Interviewer: The target is a PAS domain S-box-containing protein from Catenuloplanes indicus: MAAAVMLPAGLSGADAETWLHEAPFGLLAQDDAADPRFVYANRTAQWLFGYDREEFTGLPSRLSAAAADRTARAEFLESVRRNGFVRGYRGLRVTREGRPFWTEDVTVWNLEAGQAALIPRWTDA

The starting antibody Fv, numbered sequentially along each chain, is: VH: QVQLQQPGAELVKPGASVKLSCKASGYTFETNYMNWVKQRPGQGLEWIGNIFAFKGRTHYNEKFKNKATLTVDTSSSTAYMQLSSLTSDDSAVYYCANLGRLFAYWGQGTLVTVSA VL: DIVMTQAAPSVPVTPGESVSISCRSSKSVDLSDPFSFLYWFLQRPGQSPQLLIYRVSNRASGVPDRFSGSGSGTAFTLRISRVEAEDVGVYYCLQGSPKSATFGAGTKLELK

Folding the sequences together gives this model.
């Protein structure tokens, strides 16, 4: 599974969770509801998007994408649901305050009940 | 252009309540906080509290939690602050402000005068 | 709660001089917390506050480069080089997070 390649050798359980939470890349997860909502964001994703944990939890994930990009993003996520994962995705996102930015080289993959995204890089829009 | 529109003044009697409005435009209201700030004549600024519009979640300065009630109407992009049990100590200018990590936008303030 | 102290209630200055305005917090400000903020505002007479500095040291859009911010821990400074007449007013620091915020009492900049 793509996510298993991220961990340093020898990490397990609570140590792996801490490493991912503090990692220099953004890590997000959403549920599989009709209007998917965030269920996890690591510290880097929280800073990048400008939502703290309480604000991120339950937020419709479409609100973190630029309005003009939301339809294309929804179609992309549907294709990930069918195909398992995609790498190299570039999306136009917005912070809580409304500032646009690009997420670059994003990997998106299916979870048992939802999807996860790894954001290794971002640039100003 | 971001704008926060507030009425200029309110004249109210002691013991009454007043509901102050702040109409926002030029940004996504739903995912932003609205902050409220008090300034008595000749005095400094005091943070009253804020509200996250999407969930209506509020945070209050302890000093004001029994004085002020913050609400929003997302359909009209309007934030409200109700001040209760007014006394002369409540006479002040009240600002609404959007205090983001990279910016700050202020309304022009509403002068509340509590007079018998 | 955190107390923000601006020890000087006023600072007299001659145009063209440089001046520093201090702000001290009662608890260390954790700048590794991405939601912690430290602002500087200027309030000119009869006006709403105006943002000068955000996140300790970043100038807001349209603010002249003679304004700069610095600091860490409990001590923060706004520096104004080559003070101009339009810089007269009250300077406030604001520290907080989305959950709570506290202003300093203000420092009035006055021309001699």

Designer: All structures and binding effects here are a model's predictions, presumably reasonable but not measured.

Interviewer: Heavy-chain F103 rests against target E97, and light-chain K99 forms a salt bridge with target E54. How does a variant with heavy-chain F103R and light-chain K99V fare?

Designer: Far worse than the start, by prediction, with no reliable binding pose. Losing the aromatic contact, the salt bridge or both could be responsible.

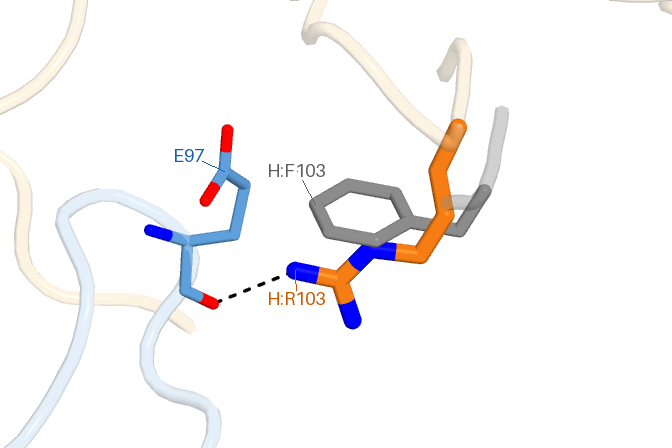
Heavy-chain F103R by target E97, with the old side chain gray, the new one orange and the target blue. In every panel, a dashed line is a polar contact in that particular model; the text counts only contacts that most of the models share.

Interviewer: Heavy-chain R101 hydrogen-bonds to target W47's backbone and pairs with target E97, but lies near the positive target R99, which heavy-chain L102 touches. Does binding drop with R101T and L102D?

Designer: No, predicted binding rises, making this the running best. T101 hydrogen-bonds to E97 through both backbone and side chain. Removing the repulsion with R99 may help, although D102 brings its own negative charge near E97. Neither change can take sole credit.

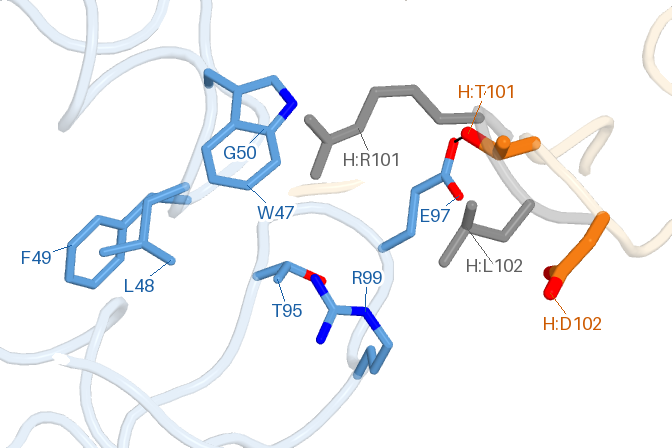
Heavy-chain R101T and L102D near target W47, E97 and R99.

Interviewer: Heavy-chain T101 now holds target E97, while light-chain P98 only grazes target E55. Where does heavy-chain T101R with light-chain P98H rank?

Designer: About level in the prediction, so the running best stays. R101 regains its bond to target W47 and its salt bridge with E97, along with the repulsion from target R99. H98 hydrogen-bonds to target D52. Gains and costs may cancel.

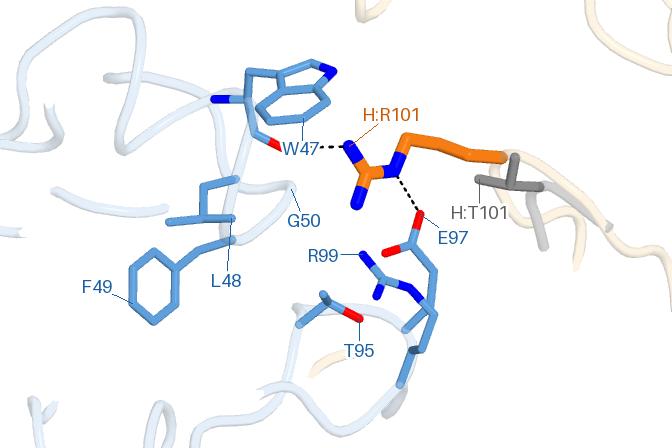
Heavy-chain T101R among target W47, E97 and R99.

Interviewer: Heavy-chain F54 lies against target G58, L59 and P60, and light-chain F35 against target G50. Would heavy-chain F54D with light-chain F35I hold more firmly?

Designer: No, the expected hold is far weaker, and no dependable pose emerges. Aspartate is costly to shield from water, so it probably suits that nonpolar patch poorly, though F35I may contribute.

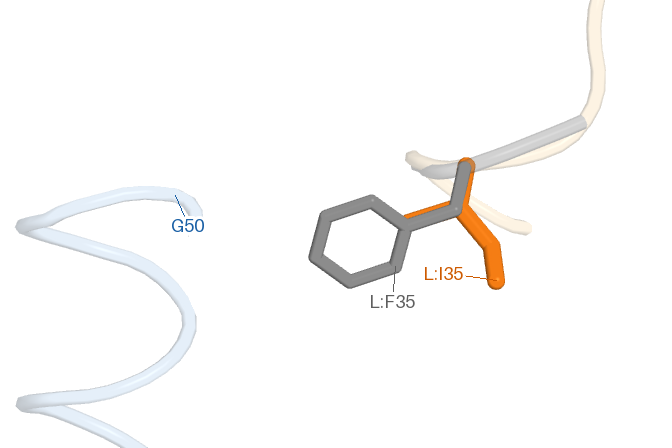
Light-chain F35I by target G50, overlaid on the earlier design's pose.

Interviewer: In the heavy chain, R57 forms salt bridges with target E54 and E55, G100 brushes target E97, and T101 hydrogen-bonds to it. How do R57N, G100N and T101H fare together?

Designer: Far worse, the model suggests, and it cannot place the antibody with confidence. Asparagine cannot replace arginine's charge, and the two larger residues may crowd the loop beside E97.

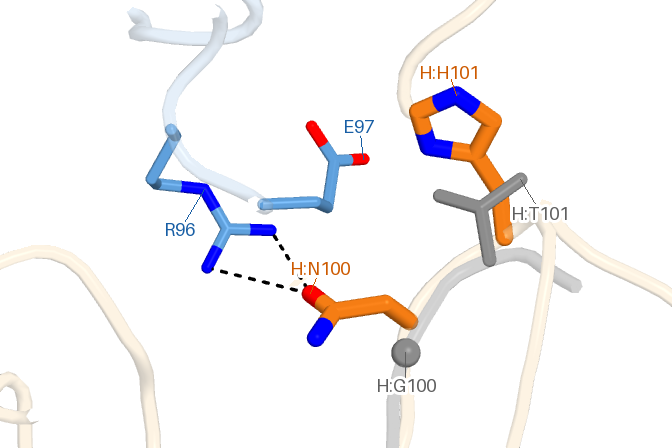
Heavy-chain T101H and G100N near target R96 and E97.

Interviewer: Heavy-chain Y33 hydrogen-bonds to target E55 and leans on both E55 and target R96. Heavy-chain F103 meets target E97. Does binding fall with Y33L and F103H?

Designer: Yes, predicted binding falls steeply, leaving the pose uncertain. Leucine lacks tyrosine's hydroxyl and flat ring, while histidine is smaller and more polar than phenylalanine. Either could matter.

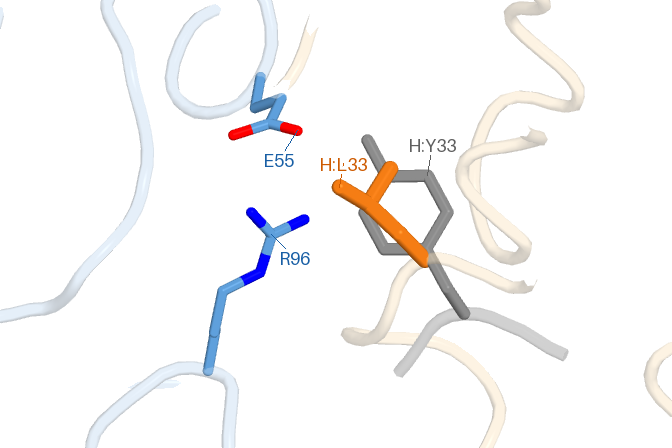
Heavy-chain Y33L beside target E55 and R96.

Interviewer: Heavy-chain F52 also lies against target E55 and R96. Where does F52E rank when combined with heavy-chain Y33W and F103K?

Designer: Far below the running best, with no trustworthy pose computed. Glutamate may be repelled by E55, tryptophan lacks the hydroxyl that bonded there, and lysine gives up the ring against target E97.

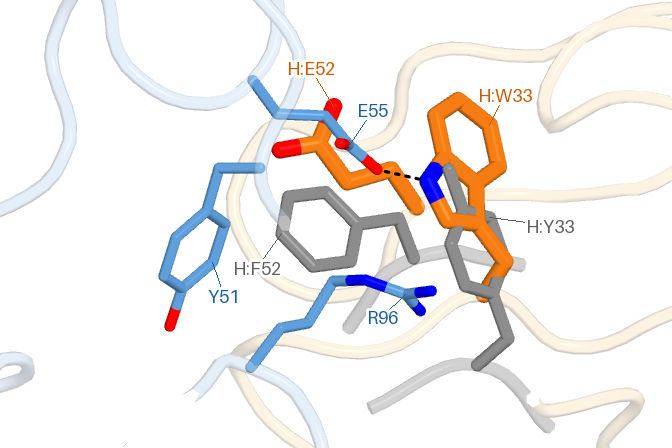
Heavy-chain Y33W and F52E near target Y51, E55 and R96.

Interviewer: Heavy-chain L99 has no lasting target contact, and light-chain P98 just skims target E55. Would heavy-chain L99I with light-chain P98R grip more firmly?

Designer: Yes, the predicted grip is firmer, and both changes enter the running best. R98 forms a salt bridge with E55 and hydrogen-bonds to target G50's backbone, which plausibly outweighs sitting near the positive target R96. I99 still makes no steady contact, though it could act indirectly.

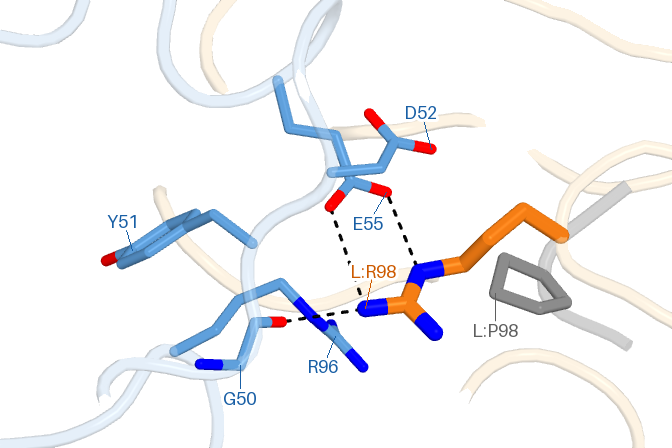
Light-chain P98R among target G50, D52, E55 and R96.

Interviewer: Heavy-chain N32 hydrogen-bonds to target R96's backbone. How does N32W fare alongside heavy-chain F103H, by target E97, and light-chain R98D, at that new salt bridge?

Designer: Far worse in the model, without a convincing pose. D98 would face the acidic target D52 and E55, probably turning attraction into repulsion. Bulk at position 32 and losing F103 may add to the damage.

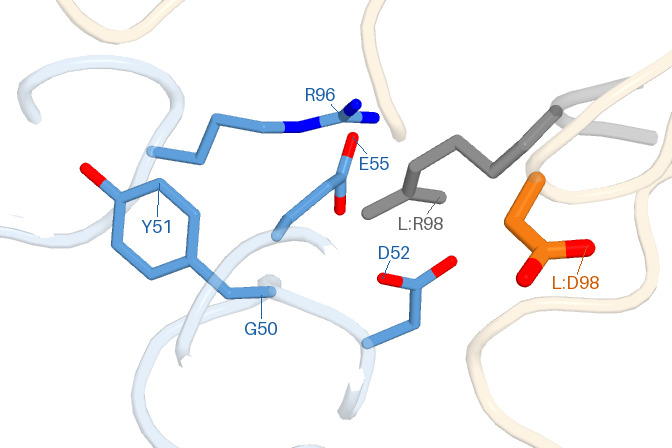
Light-chain R98D near target D52, E55 and R96.

Interviewer: Heavy-chain T31 nestles against target Y51, L63 and R96, hydrogen-bonding with R96. Heavy-chain F54 covers target G58, L59 and P60. Does binding decline with T31W and F54W?

Designer: Yes, it is predicted to decline sharply, and the pose is unresolved. Tryptophan may be too large for threonine's niche, but this pair cannot separate the two changes.

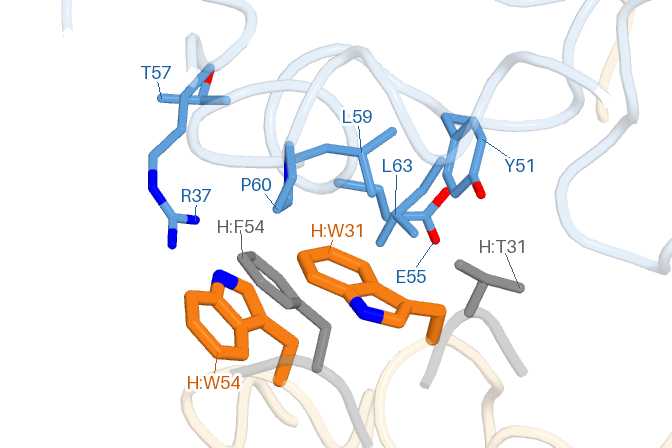
Heavy-chain T31W and F54W near target Y51, L59, P60 and L63.

Interviewer: Heavy-chain F52 contacts target Y51, E55 and R96, while heavy-chain G100 hardly reaches target E97. Where do F52V and G100K rank?

Designer: Far below the running best, by prediction. K100 rests on E97 and hydrogen-bonds to its backbone, but V52 loses steady contact with the target. Heavy-chain T31 also stops nestling against target L63 and R96. Valine is probably too short to replace the ring, though lysine could also shift the fit.

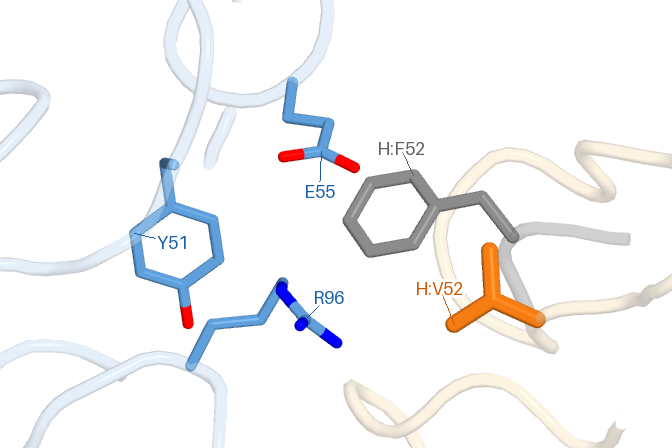
Heavy-chain F52V by target Y51, E55 and R96.

Interviewer: Light-chain F35 touches target Q46, Y51 and D52, and light-chain K99 pairs with target E54. Would F35I and K99L hold more firmly together with heavy-chain G100I, at the edge of target E97?

Designer: No, the modelled hold is far weaker, with no credible pose. A salt bridge and a ring disappear, and branched isoleucine may strain a loop that relies on glycine's flexibility.

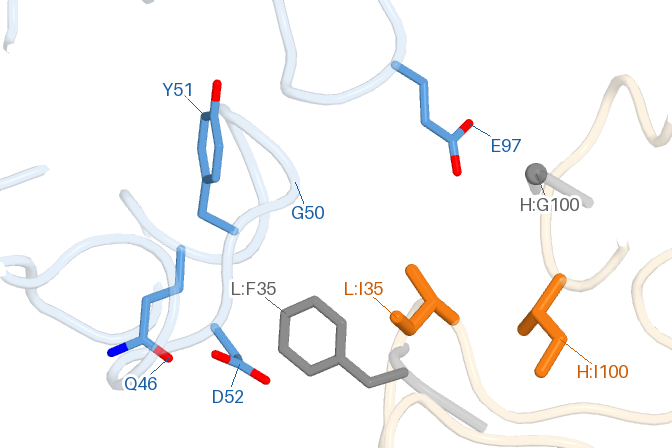
Light-chain F35I and heavy-chain G100I near target Q46, Y51, D52 and E97, overlaid on the earlier design's pose.

Interviewer: Heavy-chain K55 hydrogen-bonds to target T57's backbone, next to heavy-chain F54 on target G58, L59 and P60. How do F54W and K55G fare with light-chain F35V, which replaces the ring against target Q46, Y51 and D52?

Designer: Better, by prediction, and all three join the running best. W54 keeps contact with L59 and P60 and adds a hydrogen bond to G58's backbone, as tryptophan's ring NH allows. G55 and V35 make no steady contacts, so their part is unexplained. This suggests that T31W was the trouble in the earlier tryptophan pair, and that the light-chain F35 ring is dispensable.

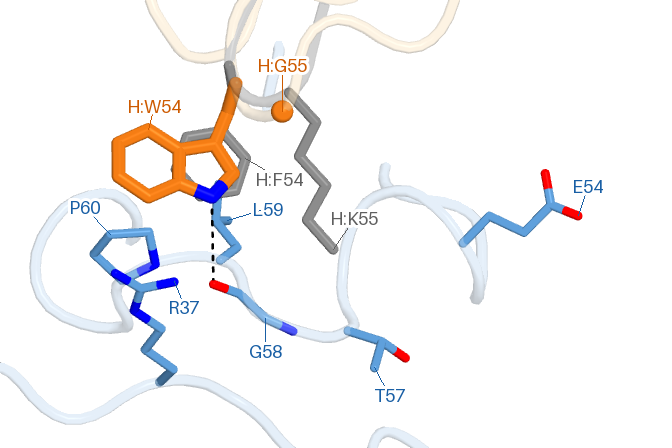
Heavy-chain F54W and K55G near target T57, G58, L59 and P60.

Interviewer: Heavy-chain Y33 still bonds to target E55, and heavy-chain T101 to target E97. Does binding go down with Y33L and T101H?

Designer: Yes, predicted binding drops heavily, and no pose is secure. Both changes remove hydrogen-bonding hydroxyls from beside glutamates. Each also appeared in an earlier poor variant, but never alone.

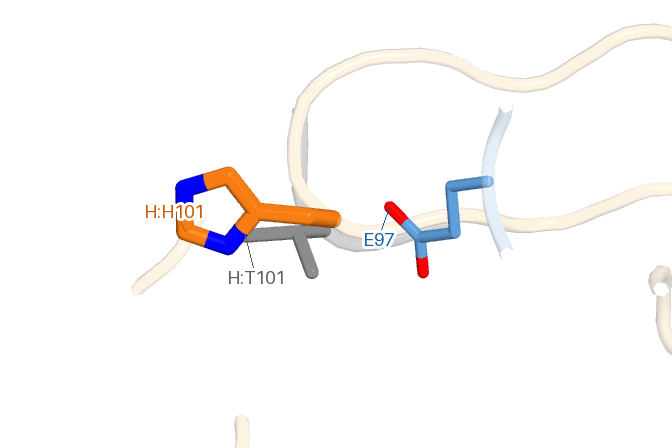
Heavy-chain T101H by target E97, overlaid on the earlier design's pose.

Interviewer: Heavy-chain T31 and N32 both hydrogen-bond to target R96's backbone. Where do T31V and N32L rank?

Designer: Far below the running best, with the computed pose in doubt. The replacements are similar in size but nonpolar, suggesting that hydrogen bonding here matters beyond filling space.

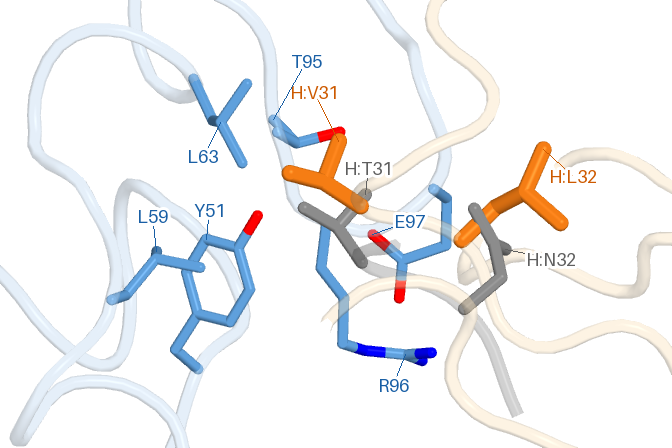
Heavy-chain T31V and N32L near target Y51, L63 and R96.

Interviewer: Which design is best overall?

Designer: The one carrying heavy-chain F54W, K55G, L99I, R101T and L102D with light-chain F35V and P98R. It is predicted to bind far better than the start, with a confidently modelled interface. Its sequence is: VH: QVQLQQPGAELVKPGASVKLSCKASGYTFETNYMNWVKQRPGQGLEWIGNIFAWGGRTHYNEKFKNKATLTVDTSSSTAYMQLSSLTSDDSAVYYCANIGTDFAYWGQGTLVTVSA VL: DIVMTQAAPSVPVTPGESVSISCRSSKSVDLSDPVSFLYWFLQRPGQSPQLLIYRVSNRASGVPDRFSGSGSGTAFTLRISRVEAEDVGVYYCLQGSRKSATFGAGTKLELK

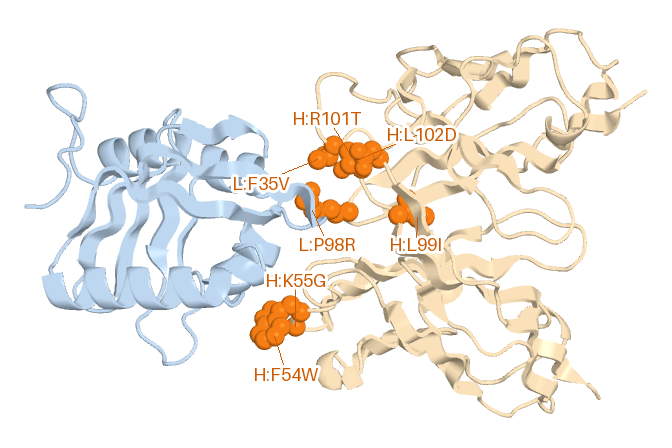
The final complex, with the target pale blue, the binder pale orange and side chains that differ from the start as orange spheres.

Interviewer: What does this target want from a binder?

Designer: The predictions favor positive charge facing its acidic patch: light-chain R98 pairs with target D52 and E55, and heavy-chain R57 with target E54. They favor small polar residues, heavy-chain T31 and N32, at target R96's backbone, and a hydrogen-bonding partner such as heavy-chain T101 at target E97.

Heavy-chain aromatics carry much of the rest: Y33 and F52 against target E55 and R96, W54 over target L59 and P60, and F103 against target E97.

They argue against acidic residues at heavy-chain 52 and 54 or light-chain 98, bulky or nonpolar replacements at heavy-chain 31 and 32, enlarging heavy-chain G100, and replacing heavy-chain Y33 or F103. Every variant combines changes, so these single-position preferences remain inferences.